Reading a nanobody interface one mutant at a time

An arginine on a helix marked the binding site on this target, a prolyl 4-hydroxylase alpha subunit Fe(2+) 2OG dioxygenase domain-containing protein from Arenimonas. Every structure and binding verdict here was computed, not measured.

Target sequence: MFNARPYVQTIALPGGHHCLVVDNALAEPERWRTLASKHAAQFFVDPHAGYPVRRLELPGPVLTAMDVFFSETFRDRMGFRRVVHGQGWLSLATAAAATPSRASSSGSGQGIGVMSLCLFDDPGLGGMVFPASLFPGDEPPLRVEARYNRLMVFDGASWHAPDIPASGVLADDPAQGRLSLDARFTCRRRLA

Starting nanobody: DVQLVESGGGLVQAGGSLRVSCAASGRTLDLSAMGWFRQAPGKEREFVAAINLLADMTYYADSVKGRFTISRDSAKNTVYLQMNSLKPEDTAVYYCAARELSLFVFHLGADDFNYWGQGTQVTVSS

In silico complex, binder last:
């Protein structure tokens, strides 16, 4: 599924967090675009995703492969331990987010590892923006640019949103839209 | 729209090894799995091994676990079955099979595979 020996880049985020970036993450990214296009009518609106999006739920074997890759490559670097729960989707953005969001867990000593992999090649559809807070301030938000087959991995506690321009027109077709391969992994945190 | 061509079958002594190959052509990005079935004379076609092309997860029949290894070369659209510690009971026609992309639960029965090769004979002599 993923290329062997990934090169992990680290980007400092506001608030002492970081984003891990892997270019050329998937061995066969076009197979995923083909899957999305084949099942375009089966994408459902997910009102709980933190931005306007339609999603296609990933089958169990795929989620397992993403968990293995996350656990081997990113989990320890993020300060996480054992994955206790995971969900995964193909995601098709339908509009710009009104506000940044963050992912939280109800469990004490838990966090959420977020994976988002870019499956579009128009950089004008936007990457990810990481504001320091929801309030205006002097610290600028950090922006990570979109790139085809680029994987971003970050702690869900960071404020984040898809960096979609307000004037942007998003296609409803996965072949032309802002398509991503996404996962969320609920993890135990590694305590000091 | 997808064609499968097996190669590498033949005669081998018991305890020996053999590798069979399956090259896929056509609309190969439409596939979610490739694998191997076998059929001995007078018996039903049985599952041997498969690989999930989305997840690279491998699956084996209990009769071949630890002896057979399925692998693939995505650049060549080719799947391999390495067969070690061969037994006379492994004698069969080996068929390459492939499954289209699907959202549904991954099943490994013959009815869940859309494309089939012509088969290659593997004979294990005692």
């Amino acid at each position: 599924m993923f290329n062997a020996r990934p090169y992990v880049q680290t980007i400092a985020l506001p608030g002492g967090h970081h984003c891990l970036v892997v270019d050329n993450a998937l061995a066969e990214p076009e197979r995923w675009r083909t899957l999305a296009s084949k099942h375009a009518a089966q994408f459902f609106v997910d009102p709980h995703a933190g931005y306007p999006v339609r999603r296609l739920e990933l089958p169990g074997p795929v989620l397992t492969a993403m968990d293995v890759f996350f656990s081997e490559t990113f989990r320890d670097r993020m300060g996480f331990r054992r994955v206790v729960h995971g969900q995964g989707w193909l995601s098709l953005a339908t509009a710009a987010a009104a506000t940044p969001s963050r992912a939280s867990s109800s469990g004490s000593g838990q966090g959420i590892g977020v994976m988002s992999l870019c499956l579009f090649d128009d950089p004008g559809l936007g990457g990810m923006v990481f504001p320091a807070s929801l309030f205006p301030g002097d610290e600028p938000p950090l922006r990570v640019e979109a790139r085809y087959n680029r994987l971003m991995v970050f702690d869900g506690a960071s404020w984040h949103a898809p960096d979609i321009p307000a004037s942007g027109v998003l296609a409803d077709d996965p072949a032309q839209g802002r398509l991503s391969l996404d996962a969320r992994f609920t993890c135990r945190r590694r305590l000091a | 729209d997808v064609q499968l061509v097996e190669s590498g079958g033949g005669l081998v002594q018991a305890g020996g090894s053999l590798r069979v190959s399956c090259a896929a052509s056509g609309r190969t990005l439409d596939l979610s799995a490739m694998g191997w079935f076998r059929q001995a004379p007078g018996k039903e076609r049985e599952f041997v091994a498969a690989i999930n092309l989305l997840a690279d997860m491998t699956y084996y029949a209990d009769s071949v676990k630890g002896r057979f290894t399925i692998s693939r070369d995505s650049a060549k659209n080719t799947v391999y079955l390495q067969m070690n510690s061969l037994k006379p009971e492994d004698t069969a026609v080996y068929y390459c099979a492939a499954r289209e992309l699907s959202l549904f639960v991954f099943h490994l029965g013959a009815d869940d595979f859309n494309y089939w090769g012509q088969g290659t004979q593997v004979t294990v002599s005692s």

Numbering ran sequentially along each chain, with no antibody scheme. Initially, the binder's CDR1 and CDR2 loops gathered around target Arg31, CDR2 also reached Pro61 and Val62, and CDR3 touched Thr34, Leu35, Gln42 and Leu56. Each mutant was made from, and compared with, the incumbent, the best design so far.

In predicted binding, L53V+L54V was a large step backward from the starting design. Both binder leucines had rested against target Arg31, with Leu54 also reaching target Trp32, Leu35 and Val62. The mutant could not be placed reliably; perhaps valine was too short.

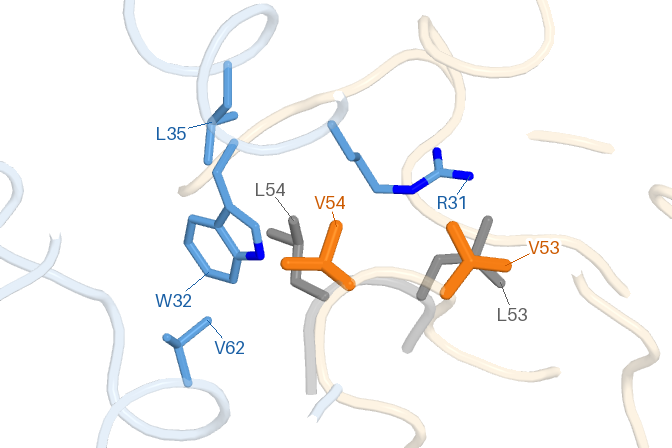
L53V+L54V, with old side chains gray, new ones orange, and target Arg31, Trp32, Leu35 and Val62 blue. The close-ups each come from a single predicted structure, whose polar contacts are dashed; the text counts only contacts that most of the models share.

Predicted affinity improved with T28I+A55I, which became the incumbent. Binder position 28 kept its backbone hydrogen bond to target Arg31, while Ile55 added target Ala65 to Pro61 and Val62. The larger side chain plausibly filled this hydrophobic patch better, though neither substitution was tested alone. Binder Leu103 also gained contacts with target His39 and Leu58.

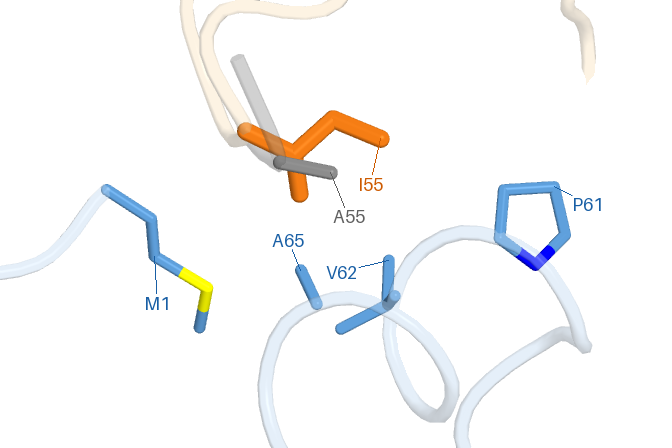
A55I beside target Pro61, Val62 and Ala65.

As I read the prediction, S102V+F106M was a non-event for binding, and the incumbent stayed. Binder position 102 still only grazed target Leu35 and His39. Met106 lost phenylalanine's contact with target Pro61, which therefore seemed dispensable here.

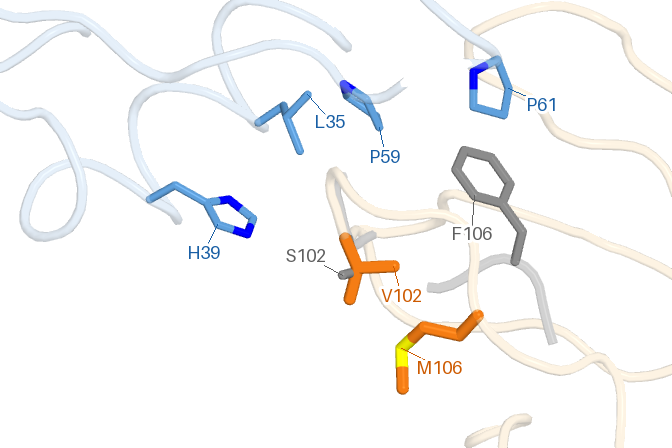
S102V+F106M with target Leu35, His39, Pro59 and Pro61.

With L53D+L54Y, the binder was predicted to grip far more loosely than the incumbent. No dependable pose emerged. A charge and a bulky ring probably fitted poorly where the leucines had covered target Arg31, Trp32 and Leu35, even though aspartate can pair with arginine.

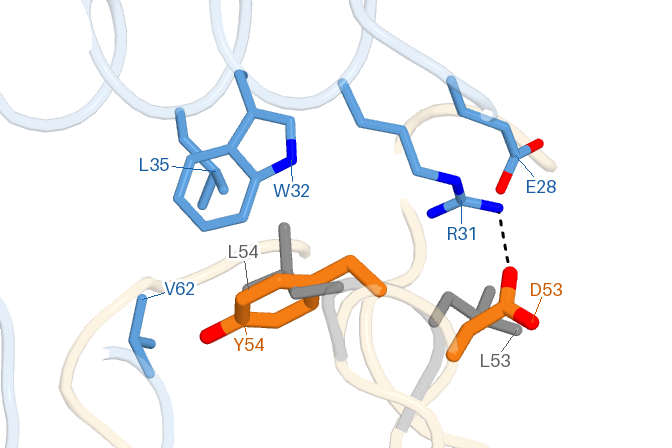
L53D+L54Y near target Glu28, Arg31, Trp32 and Leu35.

The modelled interaction of S102T+F104T roughly kept the incumbent's strength, and the pair was not retained. Binder position 102 remained marginal. Thr104 gave up the ring's packing against target His39 and Leu56, suggesting that these contacts were not essential.

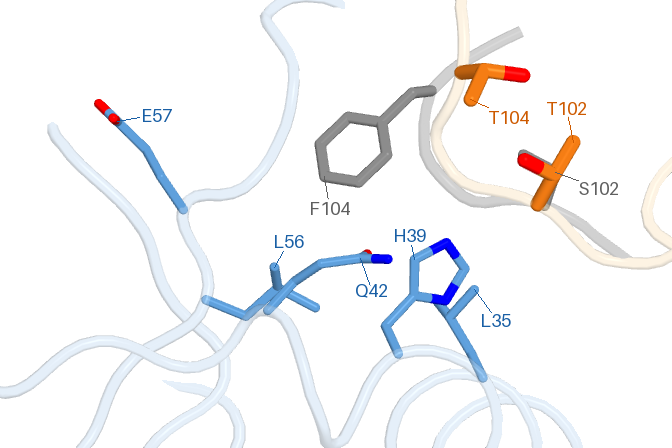
S102T+F104T with target Leu35, His39 and Leu56.

With L29F+I55M, binding was expected to decrease sharply. Binder Phe29 touched target Glu30 and Arg31 as leucine had, but Met55 lost target Ala65, and binder Leu103 lost target Leu58. Flexible methionine may have fitted less snugly than branched isoleucine, although Phe29 could have contributed.

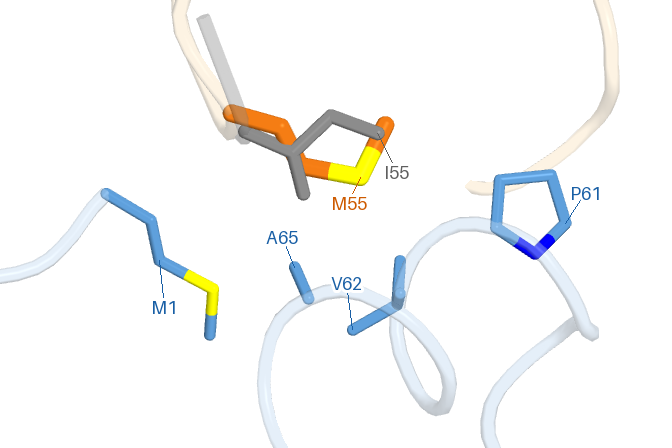
I55M beside target Pro61, Val62 and Ala65.

In computed binding, V105N+A110P was an improvement and became the incumbent. Neither binder position touched the target steadily, before or after. Binder Phe104 gained target Pro59, while binder Asp30 lost its salt bridge to target Lys38. The contacts offered no clear explanation, though proline might have stiffened CDR3.

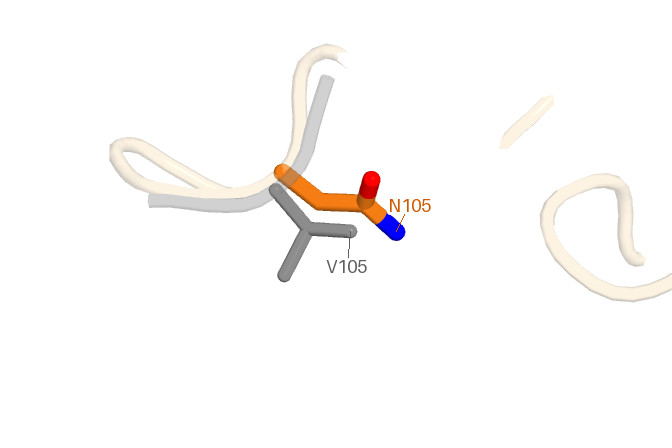
V105N, with no target residue near enough to draw.

Predicted affinity was compromised by I55V+F113Y. Binder Val55 kept isoleucine's partners, and position 113 still made no stable contact. Binder Phe106, however, came away from target Pro59 and Pro61. That shift or valine's smaller volume might have mattered, but the cause remained unclear.

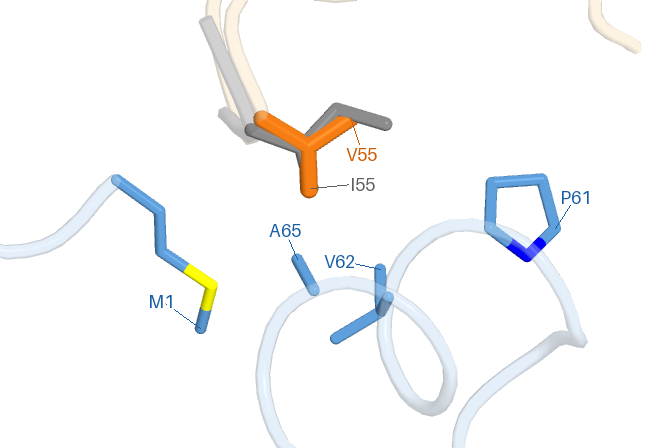
I55V beside target Pro61, Val62 and Ala65.

I read I55W+F106L as a large predicted loss for binding. Binder Trp55 missed target Ala65, and Leu106 only brushed target Pro61, where phenylalanine had covered both Pro59 and Pro61. Neighbouring CDR3 contacts thinned too. Since replacing Phe106 had been tolerated earlier, the oversized tryptophan seemed the likelier cause.

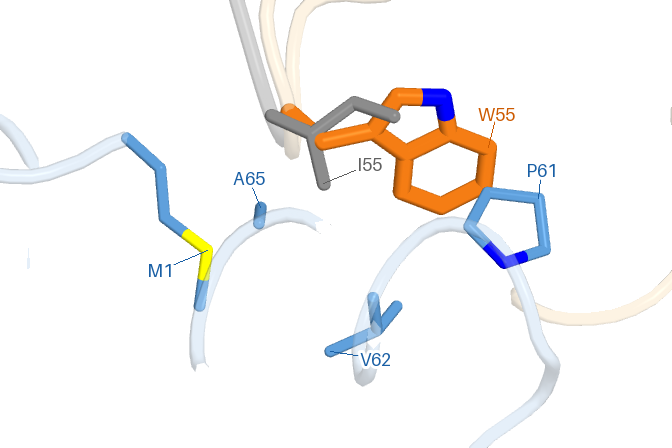
I55W beside target Pro61, Val62 and Ala65.

Once L101G+F104N was made, the modelled grip was far looser than the incumbent's, with no trustworthy pose. Binder Leu101 had lain along target Arg31, Thr34, Leu35 and Lys38, and Phe104 against target His39, Leu56 and Pro59. Glycine and asparagine removed much hydrophobic surface and may have made the loop floppier.

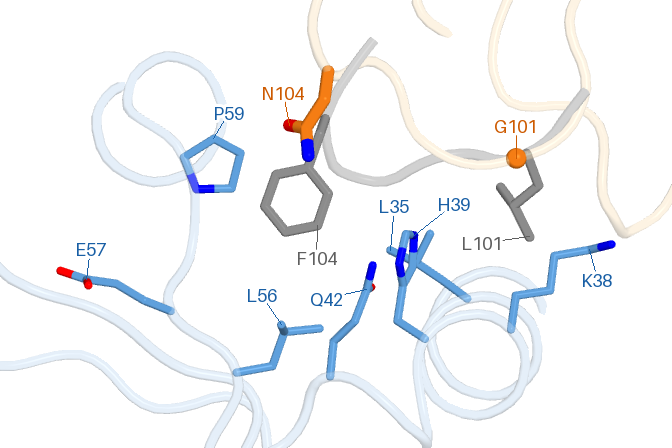
L101G+F104N laid onto the earlier design's pose, with target Leu35, Lys38, His39, Leu56 and Pro59.

The predicted interaction of L31Y+L54Q lost much strength against the incumbent. Binder Tyr31 preserved the backbone hydrogen bond to target Arg31, but Gln54 lost target Leu35, and binder Leu29 and Leu53 slipped off the arginine. A polar amide was probably a poor match for this greasy surface.

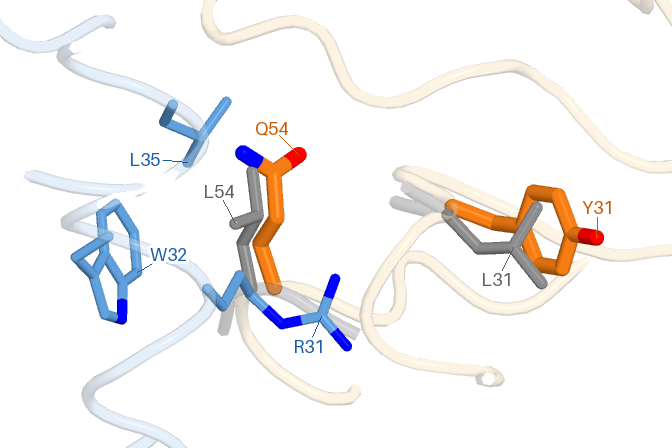
L31Y+L54Q with target Arg31, Trp32 and Leu35.

For L101V+F104L, binding was expected to fall below the incumbent's. Binder Val101 retained only target Leu35, and Leu104 held none of phenylalanine's contacts steadily. New salt bridges from binder Asp30 and Glu100 to target Lys38 apparently could not repay the lost packing.

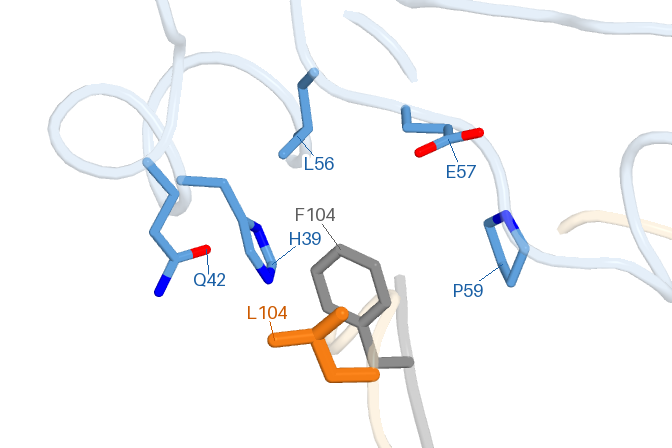
F104L near target His39, Leu56 and Pro59.

In predicted binding, D30L+L103S was a long step backward. Binder position 30 only skimmed target Thr34 and Lys38 in either form. Leu103, however, had nestled among target Leu35, His39, Leu56, Leu58 and Pro59, with a backbone hydrogen bond to His39. Serine merely grazed His39, so the emptied pocket was the probable cause.

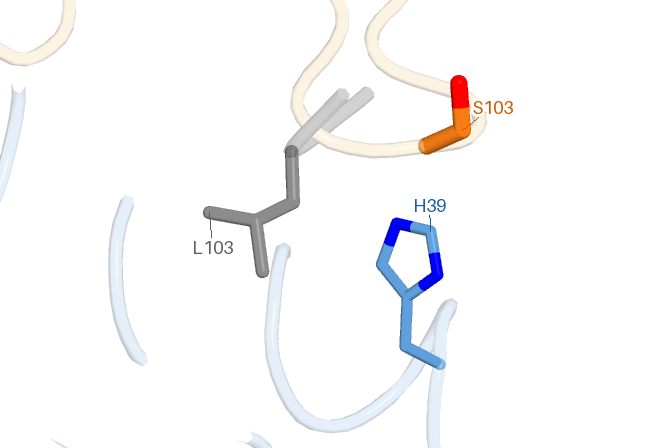
L103S near target His39, with the old binder laid onto the new pose.

Predicted affinity improved with S102D+L108F, which became the incumbent. Binder Asp102, like serine, scarcely met target Leu35 and His39, and position 108 had no lasting contact either way. Binder Leu103 newly reached target Trp32, so the benefit may have been indirect, through the seating of CDR3.

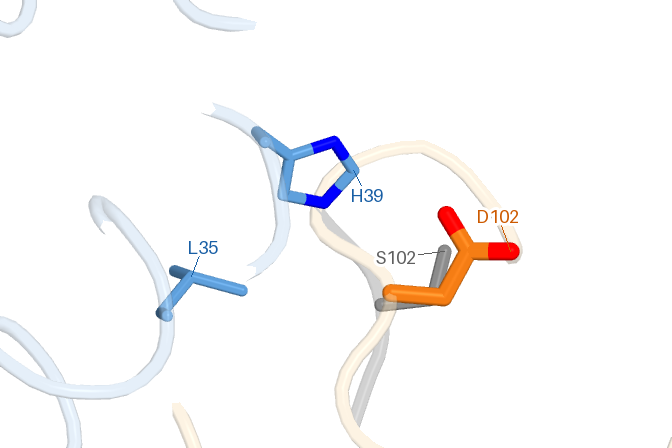
S102D near target Leu35 and His39.

The modelled interaction of L53T+F104M was far weaker than the incumbent's. Binder Thr53 traded packing against target Arg31 for hydrogen bonds to it, while binder Ile28 lost its own backbone bond there. Met104 kept target Leu56 and Pro59 but lost His39. The new polar contacts apparently did not compensate.

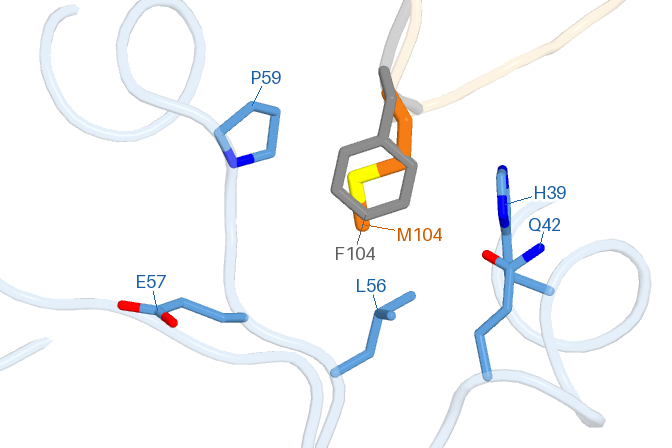
F104M near target His39, Leu56 and Pro59.

The best design overall carried T28I+A55I+S102D+V105N+L108F+A110P. It had a confidently modelled interface and was predicted to bind far better than the start.

Final sequence: DVQLVESGGGLVQAGGSLRVSCAASGRILDLSAMGWFRQAPGKEREFVAAINLLIDMTYYADSVKGRFTISRDSAKNTVYLQMNSLKPEDTAVYYCAARELDLFNFHFGPDDFNYWGQGTQVTVSS

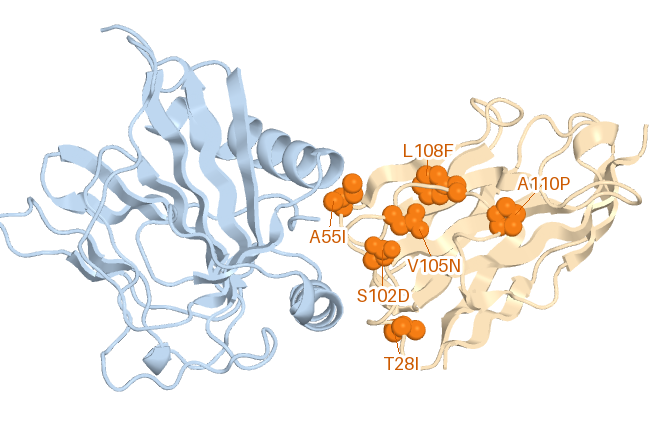
The final complex, with the target pale blue, the binder pale orange and side chains changed from the start as orange spheres.

The predictions favored a binder that enclosed target Arg31, with backbone hydrogen bonds from positions 28 and 31 and leucines at 29, 53 and 54. They favored isoleucine at binder position 55 against target Pro61, Val62 and Ala65, leucine at 101 along the arginine's helix, and leucine at 103 between that helix and target Leu56, Leu58 and Pro59. Binder Phe104 and Phe106 added packing, though each was once replaced without evident cost. Salt bridges joined binder Asp30 and Arg72 to target Lys38 and Glu28, respectively. CDR3 positions with little direct contact also offered room for predicted gains.

The predictions disfavored mutants with shorter or polar side chains at binder positions 53, 54, 101 and 103, or with valine, methionine or tryptophan replacing Ile55. Because substitutions came in pairs, these preferences remained inferences, but they pointed toward preserving close hydrophobic packing before adding polar bonds.